The target is the ribosomal N-acetyltransferase YdaF: MRTEVDFLARGPRVGIRNFTLEDSEEFITLAAASRALHTPWLFPPTDPAAYATYANRLRTDPTRHGFLVCERSDGRIAGFININNVVEGAFLSGALGYGAFAPAAGRGLMAEGLGLVVRHAFTTLGLHRLEANIQPANAASINLVRRAGFRLEGYSPDFLFLDGAWRDHERWAITEEMTRRGGAGGARETPGARGHDDTTG

The starting design is a 74-residue minibinder: MVTLDDVADAVFAEDFAGAYRLAQRVEGSGTEEEREELRRYGRSYMAAEFLTDEQREEIIALMKAVAERYRARR

Co-folded model of the target and the binder:
Amino acid sequence: MRTEVDFLARGPRVGIRNFTLEDSEEFITLAAASRALHTPWLFPPTDPAAYATYANRLRTDPTRHGFLVCERSDGRIAGFININNVVEGAFLSGALGYGAFAPAAGRGLMAEGLGLVVRHAFTTLGLHRLEANIQPANAASINLVRRAGFRLEGYSPDFLFLDGAWRDHERWAITEEMTRRGGAGGARETPGARGHDDTTG
Amino acid sequence: MVTLDDVADAVFAEDFAGAYRLAQRVEGSGTEEEREELRRYGRSYMAAEFLTDEQREEIIALMKAVAERYRARR
């Protein structure tokens, strides 16, 4: 079992951590075994050279952050969640790409992992907003982000050229303020400084 | 000032991510269609994990075709 020291953040069942080159064999084996689950939505690398390029890009490109979602019980990779297209300045935002691997699919592990990534992005990476742009037919992905508290913001016709055609996407988003109001850390934070609590007025 | 010549130079140098970033800044060179095509294909190029290798090569070919059409007409 991989040690807890490698995790950037932990939940009850999973932790999230950075990609490493040592993950290559496990990752590509899982990706190859999960092709049916991923098609036609997602195409993670399935060979060592493609993995090395992919993992190095996630490590070195400041507009990207990659995370492996790993089971805490045995350290095995459950899936991945990447923040792409990070924009700083007035936006402080990024766009998500993610996929479960078949052994972990349907067990709620990716929803837990996504919650960890969202919190990490807002607390450690200094982002304010995350988007998931999802093709309308990808019901599993839509259900995942809806359950994670993302709000549907709009519909983007002809958003990405994928598989020979311009594909429509739904834009789902979550902001830091939404997570505070959702009570994720509610025991720590309260709006107790509200003006209507001031009885001296 | 960034022009579509700068974008085409990046495409021919096979710096497709750079071509996309430059295309976001082009305002007056080329046709509106050429500018929009390079921005949109470039956006798809940047979404690599949603593309097979074959689909990625198709995007690259589309970007090159736009740059070639612009350069030939110029």

The target site spans a strand surface bearing Asn82 and Asn84 and two largely hydrophobic loops, around Phe43 and Phe161. Structures and outcomes alike are a model's computed, presumably reasonable guesses, not measurements.

Problem 1. The starting design has no reliable docking position, so its contacts are unknown. What do p.Arg43Glu in its helix 3 and p.Gln55Leu in helix 4 do?

Solution. The predicted effect is negative. Docking stays uncertain, leaving no contacts to explain why.

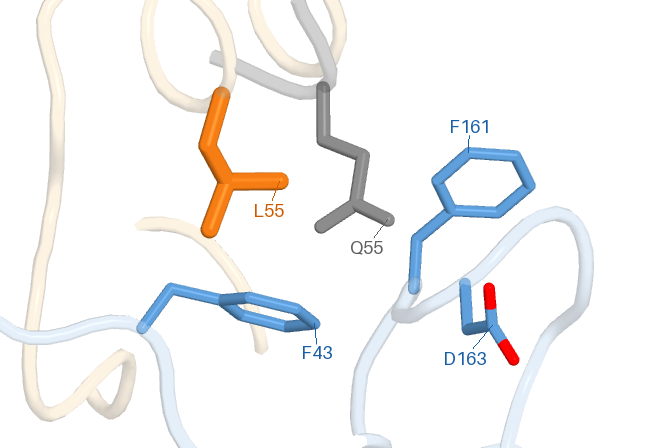
Binder p.Gln55Leu (old side chain gray, new orange) with target Phe43, Phe161 and Asp163 (blue). In every panel, a dashed line is a polar contact in that particular model; the text follows the consensus of the predictions, so the two can differ.

Problem 2. How do p.Tyr41Trp in helix 3 and p.Gln55His affect the starting design?

Solution. The variant scores about level, still without dependable placement, and is set aside.

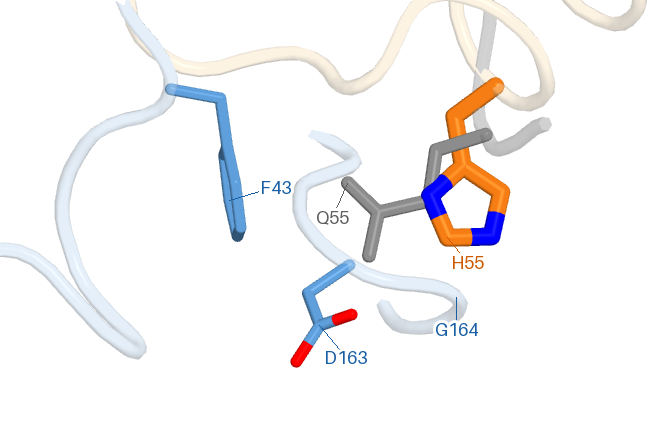
Binder p.Gln55His with target Phe43, Asp163 and Gly164.

Problem 3. What follows from removing a negative charge in helix 4 with p.Glu58Gln?

Solution. Predicted binding is essentially unchanged and docking unresolved. The start remains the current lead.

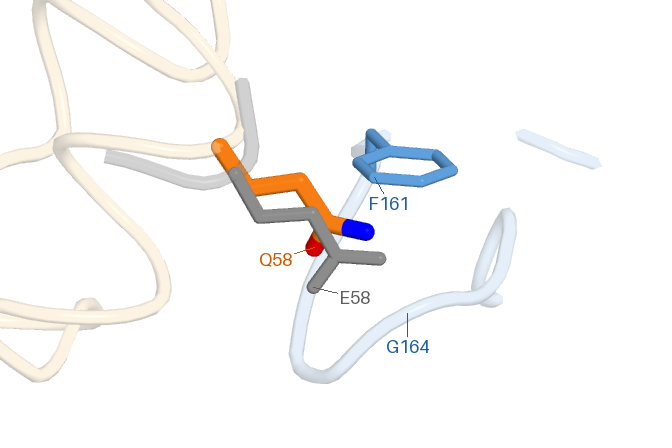
Binder p.Glu58Gln with target Phe161 and Gly164.

Problem 4. In helix 3, p.Ser44Tyr replaces a small side chain with an aromatic one. What is expected?

Solution. The substitution is expected to hurt. Bulk may be unwelcome here, but neither design docks reliably enough to tell.

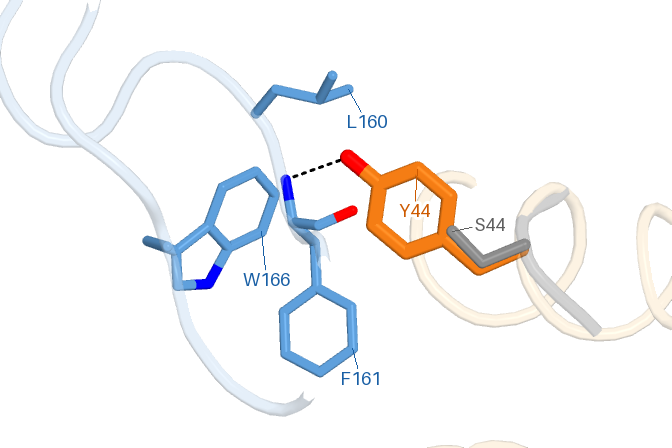
Binder p.Ser44Tyr, the old binder overlaid on the new pose, with target Leu160, Phe161 and Trp166.

Problem 5. The loop between helices 3 and 4 receives p.Ala48Pro and p.Glu49Asp. How does it fare?

Solution. This design scores above the start and becomes the current lead, now with a credible pose. Pro48 rests against target Asn84. Asp49 hydrogen-bonds to target Asn82 and Asn84, touches Gly97 and pairs backbones with Phe43. Proline may stiffen the loop while the shorter acid suits the asparagine amides, but their contributions are inseparable.

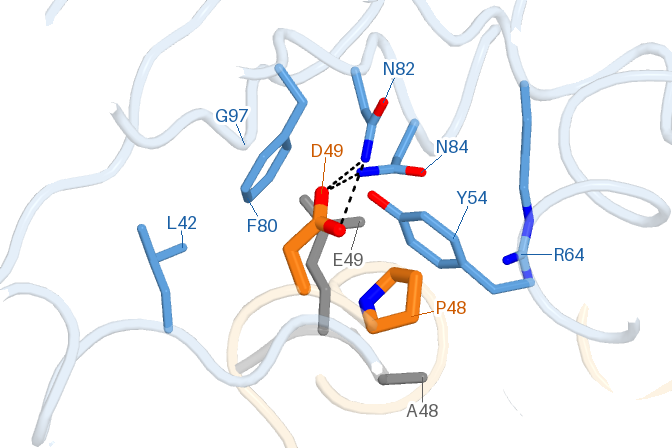
Binder p.Ala48Pro and p.Glu49Asp with target Asn82, Asn84 and Gly97.

Problem 6. Loop residue Thr52 lies against target Phe43. What does trimming its methyl group with p.Thr52Ser do?

Solution. It is predicted to strengthen binding and is carried forward. Ser52 keeps the contact. Binder Gln55 now meets target Phe43 but loses a hydrogen bond to Asp163, and binder Phe50 leaves target Gly97. The smaller residue may let its neighbors settle around Phe43.

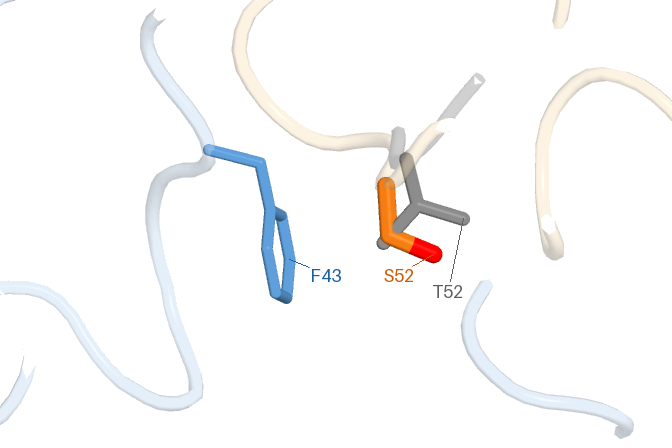
Binder p.Thr52Ser with target Phe43.

Problem 7. Met46 in helix 3 touches target Asn85, and Asp49 bonds to target Phe43, Asn82 and Asn84. What about p.Met46Leu with p.Asp49Glu?

Solution. The pair scores far below the current lead and loses reliable docking. Either substitution could be responsible.

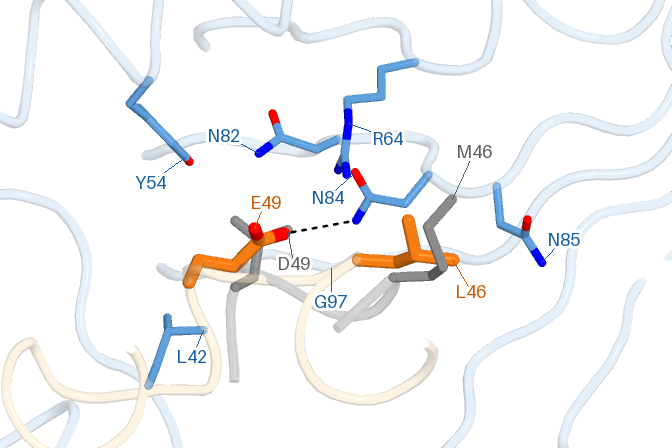
Binder p.Met46Leu and p.Asp49Glu with target Asn82, Asn84 and Asn85.

Problem 8. Arg40 in helix 3 hydrogen-bonds to the target's Asp158 backbone and lies against Trp166, while Ser52 touches target Phe43. What do p.Arg40Ser and p.Ser52Ala do?

Solution. The predicted effect is strongly negative, and placement becomes uncertain. Serine probably lacks arginine's reach, though losing the hydroxyl at 52 may also matter.

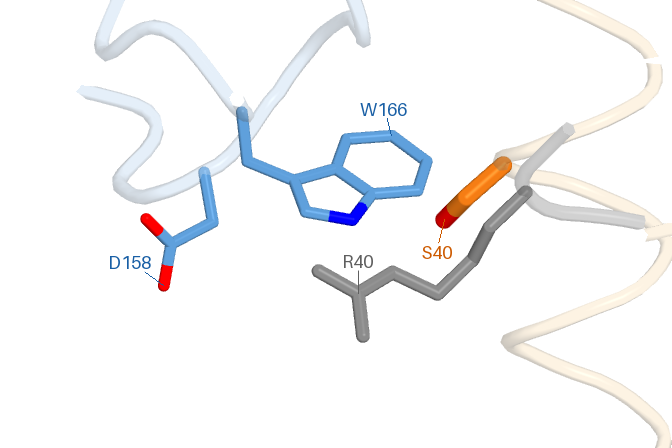
Binder p.Arg40Ser with target Asp158 and Trp166.

Problem 9. What does p.Met46Leu do alone, at the contact with target Asn85?

Solution. It is predicted to weaken binding greatly, leaving no trustworthy pose. Branched leucine may fit poorly where flexible methionine sits, which could also account for trial 7.

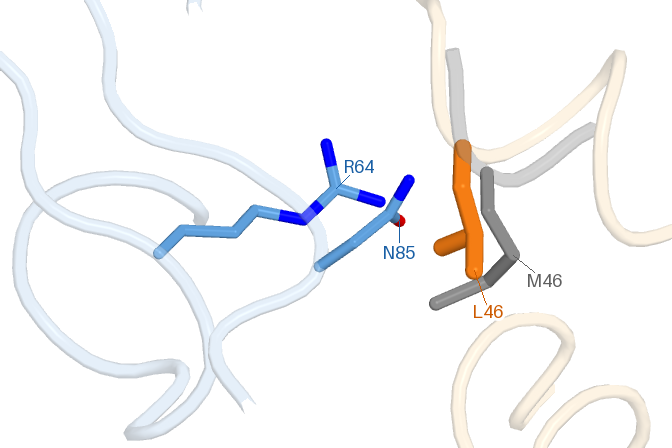
Binder p.Met46Leu with target Arg64 and Asn85.

Problem 10. Ala17 in helix 2 has no consistent target contact. How does p.Ala17Ser fare?

Solution. The predicted effect is neutral, and the substitution is not kept. Ser17 likewise finds no steady partner, although binder Phe50 picks up target Gly201.

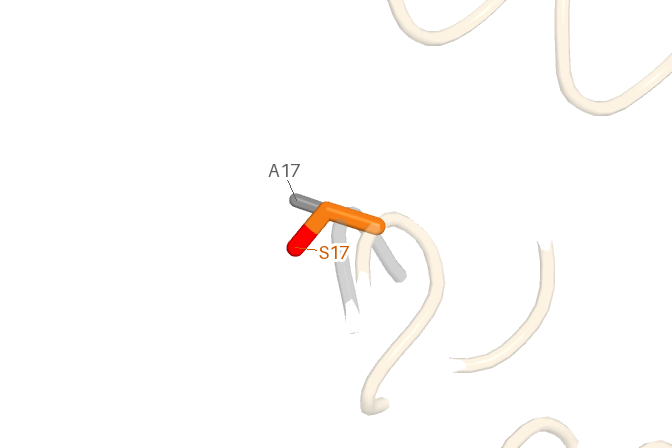
Binder p.Ala17Ser, with no target residue near enough to draw.

Problem 11. Asp49 bonds to target Phe43, Asn82 and Asn84. What happens when p.Asp49Lys reverses its charge?

Solution. This is expected to hurt badly, and docking becomes unreliable. A long, positively charged side chain may be hard to accommodate among the nearby hydrophobic residues.

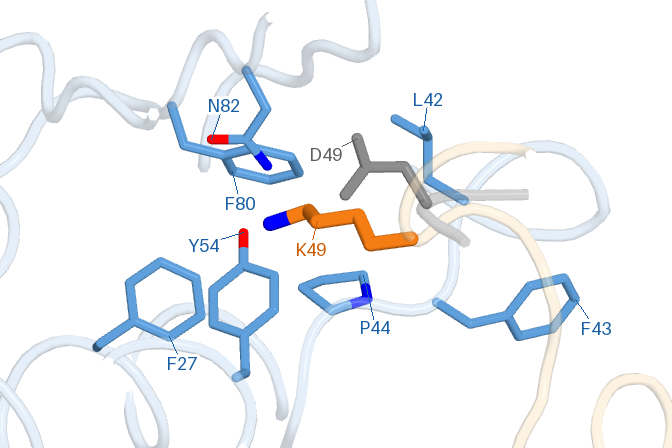
Binder p.Asp49Lys, overlaid on the earlier pose, with target Phe43, Tyr54, Phe80 and Asn82.

Problem 12. The same aspartate turns nonpolar through p.Asp49Met, while p.Leu62His alters a helix 4 residue touching target Phe161. What is the result?

Solution. The pair scores far above the current lead and replaces it. His62 keeps the Phe161 contact, whereas Met49 only grazes target Trp41, Gly97, Leu160 and Gly201. The binder shifts: Ser44 meets target Leu160, Phe50 leaves target Leu42, and Met46 and Pro48 exchange packing for backbone hydrogen bonds to target Asn85 and Asn84, respectively. The gain may come from this reseating, and neither substitution can be credited alone.

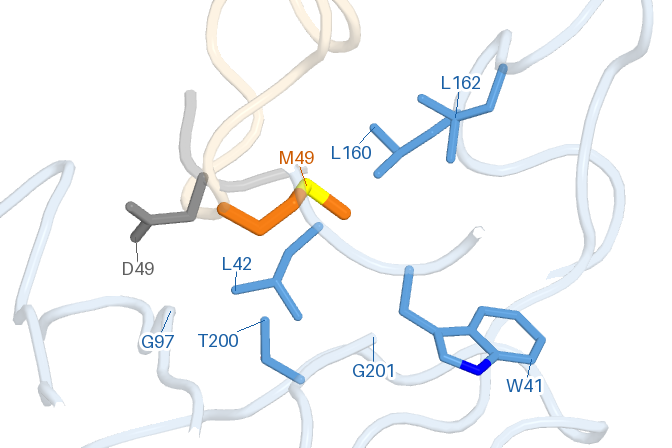
Binder p.Asp49Met with target Trp41, Gly97, Leu160 and Gly201.

Problem 13. Met49 makes only glancing contacts, and loop residue Leu51 just brushes target Phe43 and Leu162. What do p.Met49Glu and p.Leu51Met do?

Solution. Together they are predicted to weaken binding sharply. Glu49 bonds to target Phe43 and Asn84, and Met51 contacts target Leu162. However, the binder moves, losing the new contacts of Ser44, Met46 and Pro48 and bringing its Arg56 near the like-charged target Arg57. These costs probably outweigh the local gains.

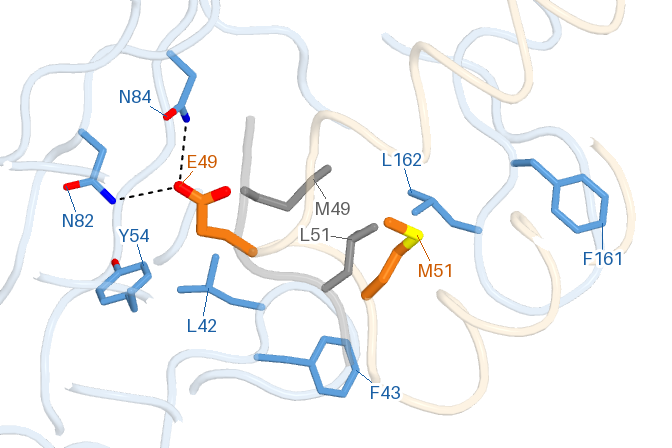
Binder p.Met49Glu and p.Leu51Met with target Phe43, Asn84 and Leu162.

Problem 14. Binder Arg43 bonds to the target's Phe159 backbone and lies along Phe159 and Leu160. Gln55 touches target Phe43 and again bonds to Asp163. What follows from p.Arg43Leu with p.Gln55Arg?

Solution. The variant scores far below the current lead, with no dependable placement. Leucine's side chain cannot hydrogen-bond, and arginine may be too large at 55; either could explain the loss.

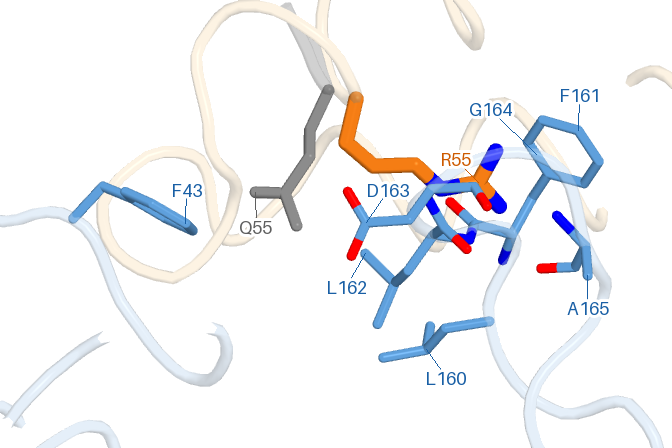
Binder p.Gln55Arg, overlaid on the earlier pose, with target Phe43 and Asp163.

Problem 15. Pro48 sits against target Ala95 and Leu96, its backbone bonded to Asn84. How does p.Pro48Leu fare?

Solution. A large negative effect is predicted. Leu48 meets target Tyr54 and Arg64 instead, and Met49 takes over Phe50's backbone bond to target Phe43. Proline's compact, rigid ring probably holds the loop in register.

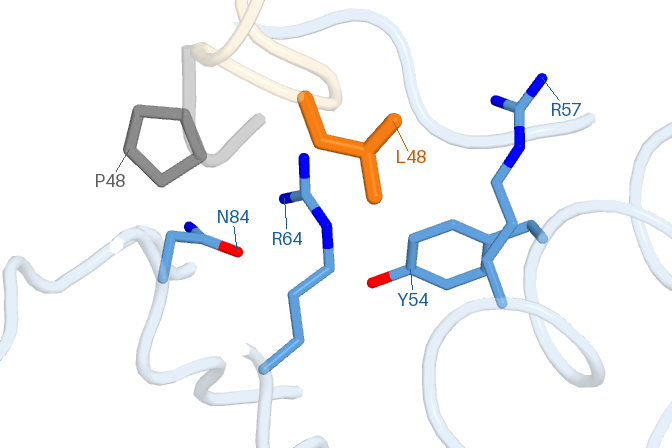
Binder p.Pro48Leu, the old binder overlaid on the new pose, with target Tyr54, Arg64 and Asn84.

Problem 16. Phe50 pairs backbones with target Phe43 and nestles among Phe43, Pro44, Pro45, Tyr54 and Phe80. What does p.Phe50Leu do?

Solution. It is expected to hurt greatly. Leu50 only skims the target, and the binder shifts as Met49 moves against target Pro44 and Pro45. This pocket of rings apparently prefers a broad aromatic side chain.

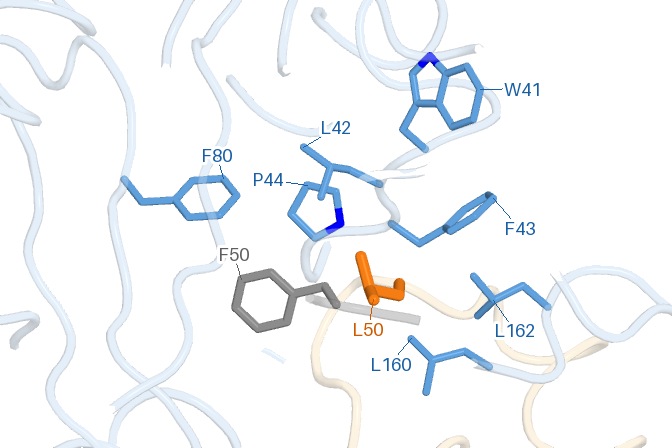
Binder p.Phe50Leu with target Phe43, Pro44 and Phe80.

Problem 17. Arg40 engages target Asp158 and Trp166, while Met49 touches little. What about p.Arg40Lys with p.Met49Glu?

Solution. The pair scores far below the current lead. Lys40 preserves arginine's contacts, and Glu49 bonds to target Phe43, Asn82 and Asn84. Yet the binder moves, and Ser44, Met46 and Pro48 lose the same contacts as in trial 13. That repetition implicates glutamate, though neither trial isolates it.

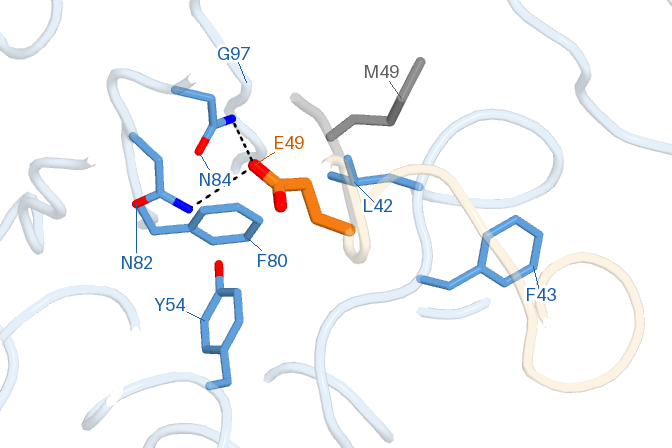
Binder p.Met49Glu with target Phe43, Asn82 and Asn84.

The best design comes from trial 12. It carries p.Ala48Pro, p.Glu49Met, p.Thr52Ser and p.Leu62His, scores far above the start and has a confidently predicted interface: MVTLDDVADAVFAEDFAGAYRLAQRVEGSGTEEEREELRRYGRSYMAPMFLSDEQREEIIAHMKAVAERYRARR

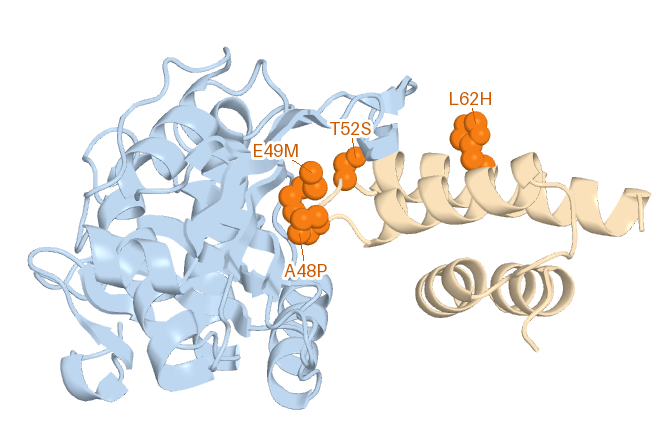
The final complex, target pale blue and binder pale orange, with side chains differing from the start as orange spheres.

Against YdaF, the predictions favor a binder loop with proline at 48 against target Ala95 and Leu96, an aromatic ring at 50 between target Phe43 and Phe80, and a small serine at 52. At 49 they favor uncharged methionine, tested alongside His62, even though acids there form hydrogen bonds. The seating of the whole binder appears to matter more than one residue's contacts.

In helix 3, the favored design keeps flexible Met46 by target Asn85, and long hydrogen-bond donors at 40 and 43 reaching the target backbone at Asp158 and Phe159. Binder Tyr41, Ser44, Glu58 and His62 surround target Phe161, while polar Gln55 bridges target Phe43 and Asp163. The predictions disfavor leucine at 46, 48 or 50, tyrosine at 44, and lysine or, less certainly, glutamate at 49.